# Side-chain replacements in a nanobody directed at a bacterial nucleotidyltransferase family protein

The site on this bacterial nucleotidyltransferase family protein posed a problem of mixed chemistry. Aromatic and aliphatic side chains lay among acidic residues, serines and exposed backbone, so a binder had to cover nonpolar surface while supplying partners for the polar groups nearby.

Target sequence: MKTNHIKVKLPKQKIADFCRRHHIRKLAVFGSALREDFRPDSDLDVLVEFEPGRTPGLAFFGMEQELSELLGRKVDLNTPQFLSSYFRDQVLAEAEVQYAEP

Starting nanobody sequence: QVQLVESGGGSVQAGGSLRLSCAASGSDLGEGGTGWYRQAPGKQRELVAAILGDGSLVYADFVKGRFTISRDNAKNTVYLQMNSLKPEDTAVYYCKALLRERVPNGIAGTYWGQGTQVTVSS

The predicted pose of the binder on its target:
């Protein structure tokens, strides 16, 4: 079993506000932020799930820049809705949730 | 070690065509999605086209049918065929992929290529 603790402190309230504004029901961190070799200047891999029917299309890519500015580091934004079923399941199992709707 | 290498950029007159390639090593393209992005000087990086993990295709509105994204799994390479190029298409084009390292217990992560310059003169 892998330990999936993130190696960076994130502003939970700002993340929650961002998610509510963009109709995101879950936001998680994955990738290098879960590794021991994560650096203060590393990009942050973020996974967001949108509320049903609220996937933003091309506006999704503008959200990447907005979140990068909010977190003060470069964000690589992804959504499991863009992944194959098997890969999606693997990434979701690895990811560390930072925000979730009830 | 995972690498993405873009190629196929260059200079072309308006109306011309170029074919960009993004070859992966150290991992297999496909499952996590692969996309082409571009960035012109002084502008934000923007999506051009993507192949999603389920095989579906996404194109930015400005593409308007001029570009085609495709994948060759045998060559572990994604292509962007760019036709009817305009001066506005001048930018550095980057390949991005969500990949898993070929190592035991490797985790997924985002990888970017170094970029290839496309210049379209009027």

All structures and binding changes were predicted computationally, and none was measured. Residues are numbered sequentially along each chain, without an antibody numbering scheme. Every replacement was made in the binder, and each variant was built on and compared with the reference, the best design up to that point.

## 1. G53Q

In CDR2, G53 formed a backbone-to-backbone hydrogen bond with target F82. Replacement with glutamine was predicted to destabilize binding. Q53 lay against target L83 and S84 but lacked the bond to F82, suggesting that the added packing did not repay its loss in this setting. The starting design remained the reference.

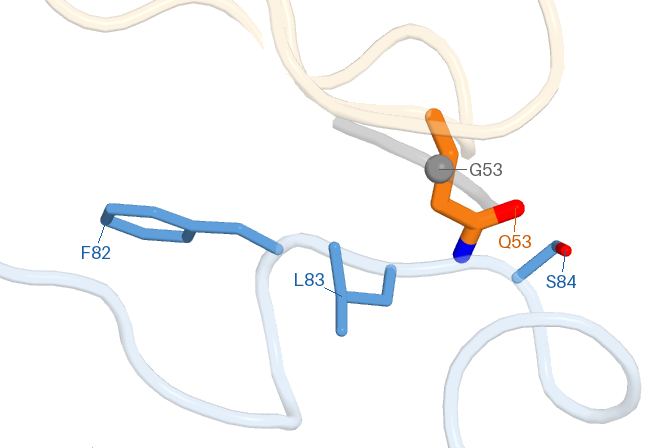
G53Q near target F82, L83 and S84, with the old side chain in gray, the new one in orange and target residues in blue. Throughout, dashed lines are the polar contacts of just the one model drawn; the description keeps to bonds found in a majority of the models.

## 2. E31D

E31, in CDR1, hydrogen-bonded through its backbone to target S84 and rested against target F87. Introducing E31D produced essentially no shift in predicted binding. The shorter aspartate bonded to target S84 and S85 but gave up F87 and the backbone-to-backbone bond. Gains and losses apparently balanced, and the replacement was not kept.

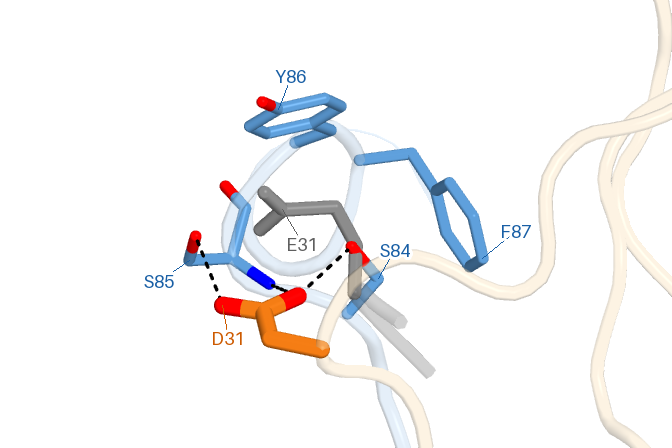
E31D beside target S84, S85, Y86 and F87.

## 3. T34V

T34, in CDR1, had no consistent contact with the target. Given valine there, the binder was expected to bind less well. V34 made no lasting contact either, but binder E31 lost its backbone-to-backbone bond with target S84 and its packing on F87. Any effect was probably indirect, through the shape of the loop, and the reference stood.

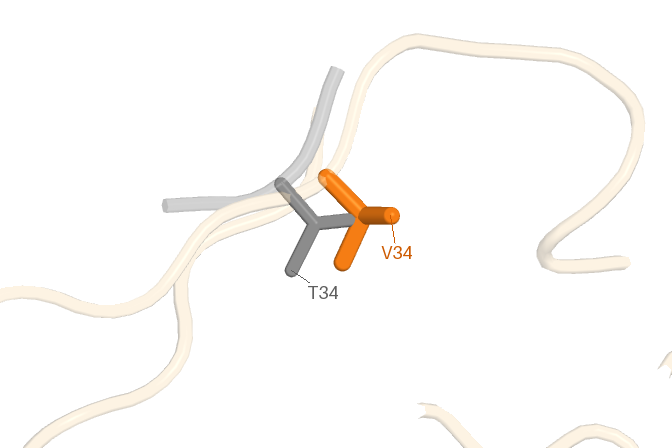
T34V, with no target residue close enough to be drawn.

## 4. T34V and G109S

T34V was paired with a replacement at G109, a CDR3 residue that grazed target F30, G31 and D45. The predicted affinity came out behind that of the reference. Both new side chains met the target only lightly. Binder E31 again lost its backbone-to-backbone bond, and binder R100 lost a salt bridge to target E94. Serine evidently did not rescue T34V, and the pair was dropped.

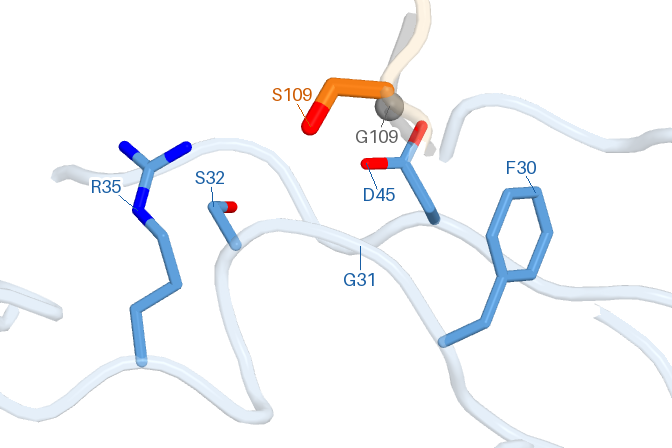
G109S near target F30, G31, S32, R35 and D45.

## 5. G53M and T110Y

G53 bonded to the backbone of target F82, while T110, in CDR3, hydrogen-bonded to target D45 and packed against D76. Relative to the reference, the variant was predicted to be far weaker and was discarded. No reliable bound arrangement emerged. Tyrosine may have been too large for threonine's place among the aspartates, but its effect could not be separated from that of methionine.

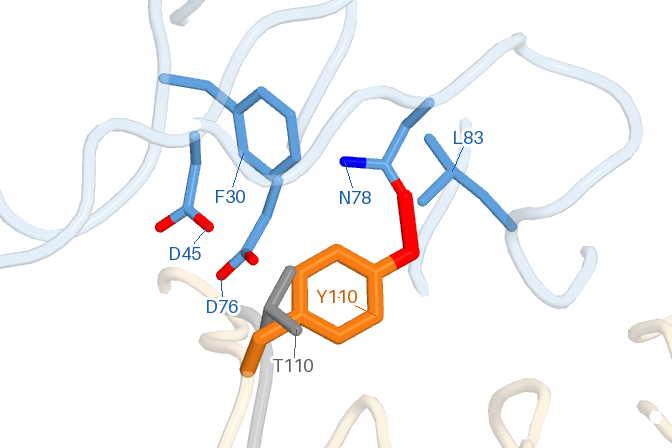
T110Y with target F30, D45, D76, N78 and L83.

## 6. L98V and G109S

L98, in CDR3, sat against the hydrophobic target residues F30, L83 and F87, and G109 skimmed F30, G31 and D45. With both replaced, the binder's modelled hold was stronger, and this variant became the reference.

V98 kept the leucine's partners and added target F82, while S109 remained peripheral. New hydrogen bonds joined binder G53, K96 and A108 to target Q81, N78 and G31, respectively, although K96 lost its salt bridge to target E64. The smaller valine may have let the loop settle closer, but neither replacement was tested alone.

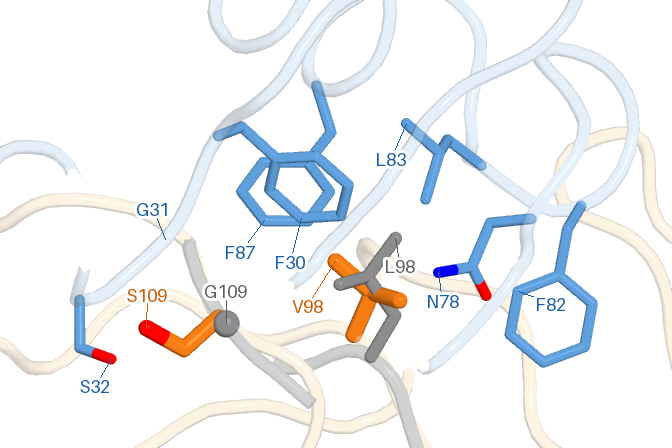
L98V and G109S among target F30, G31, S32, N78, F82, L83 and F87.

## 7. G33R and G53F

Both glycines bonded to the target backbone, G33 of CDR1 at F82 and G53 at Q81 and F82. The double replacement was predicted to be strongly destabilizing and was not retained. The complex could not be modelled with confidence. Backbone pairing requires close approach, which either bulky side chain might have obstructed.

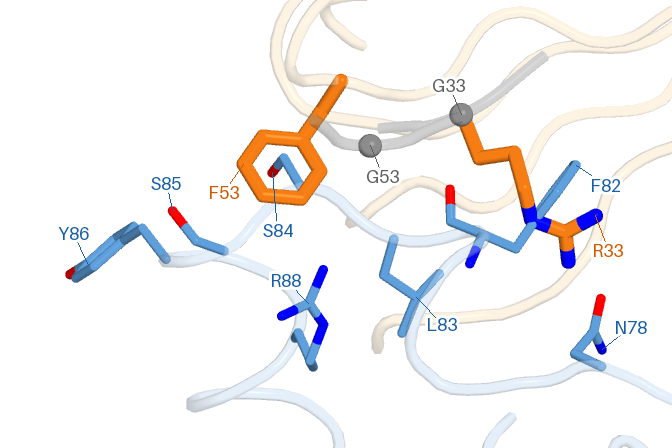
G33R and G53F laid onto the earlier design's pose, near target N78, F82, L83, S84 and R88.

## 8. E31D

In the reference carrying V98 and S109, E31 held target S84 through backbone hydrogen bonds. Introducing aspartate now improved predicted binding, and D31 was carried forward. It bonded to target S84 and S85, including the S85 backbone, and binder K96 regained its salt bridge to target E64, though some backbone bonds elsewhere were lost. A short carboxylate plausibly suited the adjacent serines. Unlike in variant 2, E31 had no F87 packing to surrender, which may explain the difference.

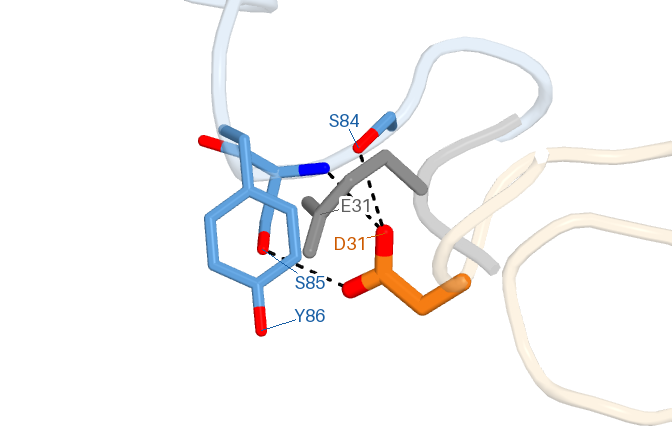
E31D at target S84, S85 and Y86, with the old binder laid onto the new pose.

## 9. R100Q and T110R

In CDR3, R100 packed on target F87 and Q90 and hydrogen-bonded to Q90. T110 bonded to target D45 and N78 and lay against D76. With these replacements, the binder was expected to bind far worse, and no trustworthy pose was obtained. Arginine's charge might seem suited to the aspartates, but its length may not have fitted there. Loss of the R100 contacts could equally have contributed, and the reference was unchanged.

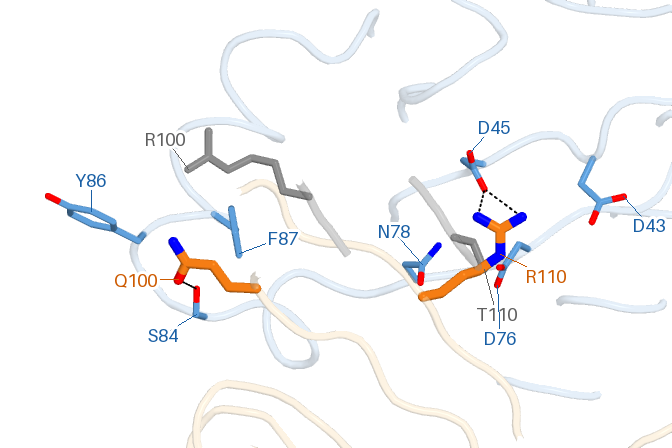
T110R and R100Q with target D43, D45, D76, N78, S84, Y86 and F87.

## 10. T34V

By this stage, T34 brushed target F82. The predicted affinity of the valine variant came out ahead, making it the reference. V34 touched F82 just as lightly, so direct contacts did not explain the gain. The E31 backbone bond lost in variants 3 and 4 was already absent, so exchanging a hydroxyl for a methyl group may no longer have carried that cost.

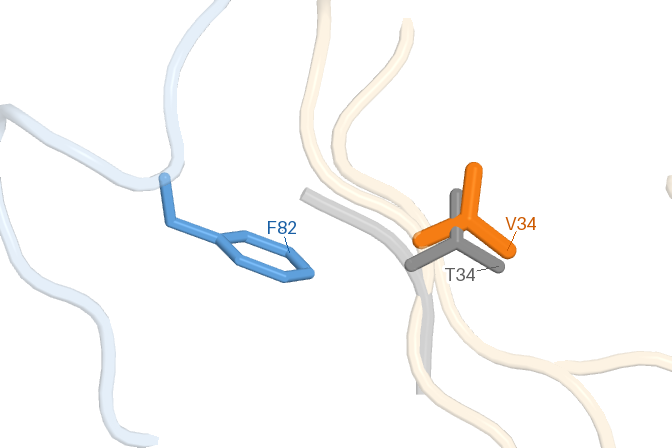
T34V next to target F82.

## 11. A97Y

A97, at the base of CDR3, made only glancing contact with target F82. Against the reference, A97Y was computed to bind much more weakly and was set aside. Tyrosine found no stable partner on the target, while binder Y37 lost contact with target F61 and binder K96 lost its bond to N78. The large ring probably disturbed neighbouring binder residues.

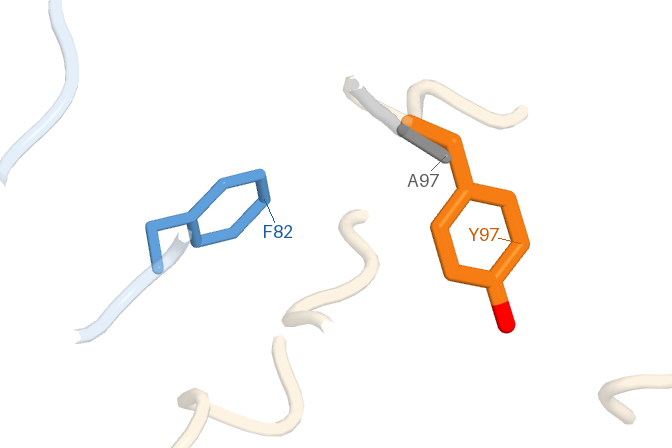
A97Y and target F82.

## 12. E101N and S109Q

E101, in CDR3, formed a salt bridge with target R35, and S109 lightly touched target F30, G31, S32 and D45. In this variant, the predicted hold on the target was about the same. N101 had no regular contact, and Q109 stayed as marginal as serine. The salt bridge thus appeared dispensable, unless glutamine compensated for it. Neither replacement was kept.

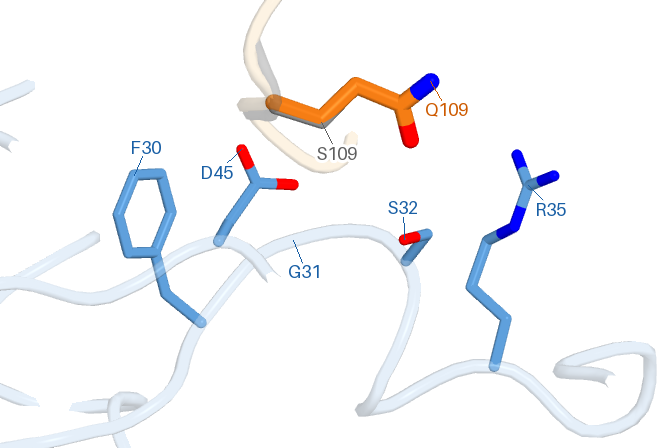
S109Q near target F30, G31, S32, R35 and D45.

## 13. G106R

G106, in CDR3, only just reached target Q90. Replacement with arginine was roughly neutral for predicted binding and was not adopted. R106 engaged Q90 no more closely, suggesting that the side chain was accommodated in solvent.

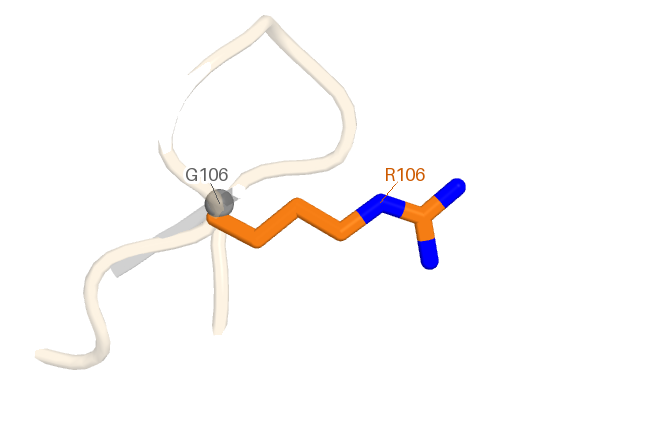
G106R, with no target residue near enough to be shown.

## 14. G33A

G33 paired with the backbone of target F82. Introducing alanine brought a decline in predicted binding, leaving the reference in place. A33 kept the bond and added packing on F82, but binder Y37, G53 and K96 lost contacts with target F61, Q81 and L77, respectively. Even a methyl group seemed enough to shift the fit.

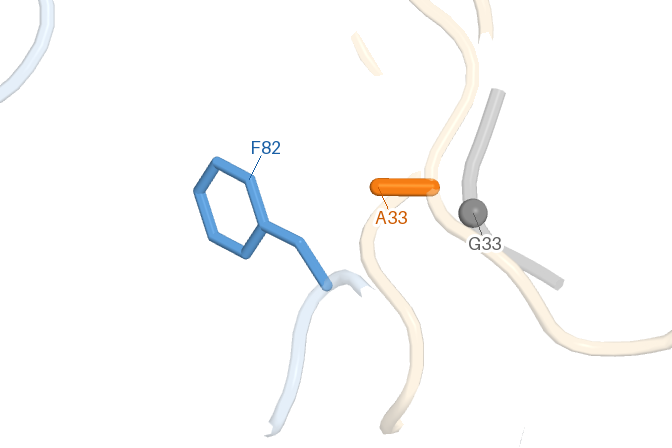
G33A beside target F82.

## 15. D28I and G53Q

D28, in CDR1, had no persistent target contact, and G53 now bonded to the backbone of target Q81 rather than F82. Given both replacements, the binder was expected to bind better, and the variant became the reference.

Q53 preserved the Q81 bond, packed on target L83 and S84, and hydrogen-bonded to target R88. In contrast to variant 1, glutamine added contacts without sacrificing a backbone bond, a plausible source of the gain. I28 stayed clear of the target, but an indirect contribution could not be excluded.

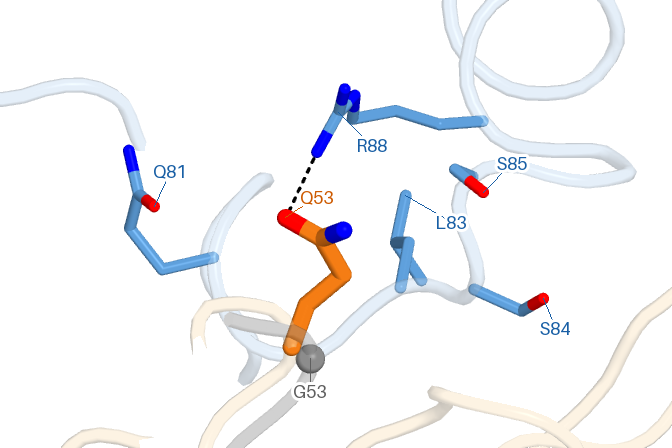
G53Q with target Q81, L83, S84, S85 and R88.

## 16. G35W

G35, in CDR1, lay at the edge of contact with target F82. The predicted affinity of G35W fell behind that of the reference, and it was not kept. Tryptophan packed on target F61 and F82, but binder Q53 lost contact with target S84, and binder K96 with L77 and F82. The new aromatic packing apparently came at the expense of the surrounding fit.

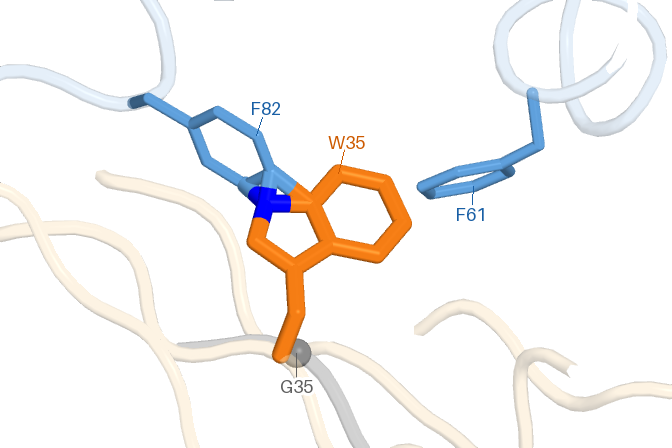
G35W with target F61 and F82.

## Final design and preferences of the target

Variant 15 was the best overall, carrying D28I, E31D, T34V, G53Q, L98V and G109S. It was predicted to bind far better than the starting design, with a confidently modelled interface.

Final nanobody sequence: QVQLVESGGGSVQAGGSLRLSCAASGSILGDGGVGWYRQAPGKQRELVAAILQDGSLVYADFVKGRFTISRDNAKNTVYLQMNSLKPEDTAVYYCKAVLRERVPNGIASTYWGQGTQVTVSS

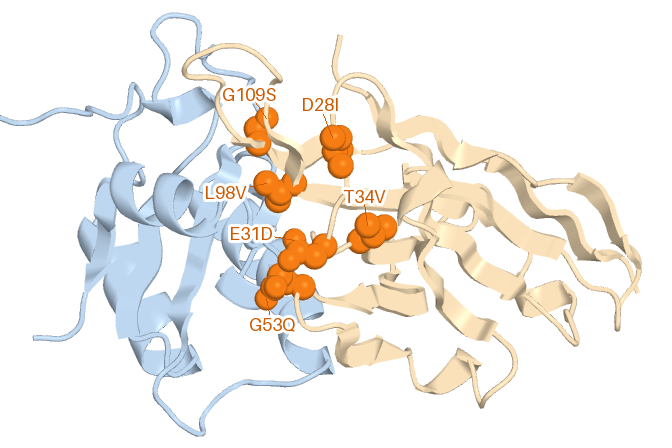
The final complex, with the target in pale blue, the binder in pale orange and side chains that differ from the start as orange spheres.

The predictions favored compact hydrophobic packing bordered by polar contacts. Binder V98 met target F30, F82, L83 and F87, supported by L52 on F82 and by framework Y37 and L47 on F61. Around them, the favored design placed a short acid at binder position 31 for target S84 and S85, and an amide at 53 for R88. Binder K96 engaged target E64, L77 and N78, R100 met F87 and Q90, and the small, polar T110 bonded to D45 and N78.

The predictions also favored glycine at binder position 33, against the backbone of target F82, and disfavored large aromatics at 35 and 97. Bulky residues at 110 are best treated with caution, although they were tested only in pairs. Positions 101, 106 and 109 appeared tolerant. The preferences for D31, V34 and Q53 emerged only alongside other replacements, so each should be judged in the context of the loops around it.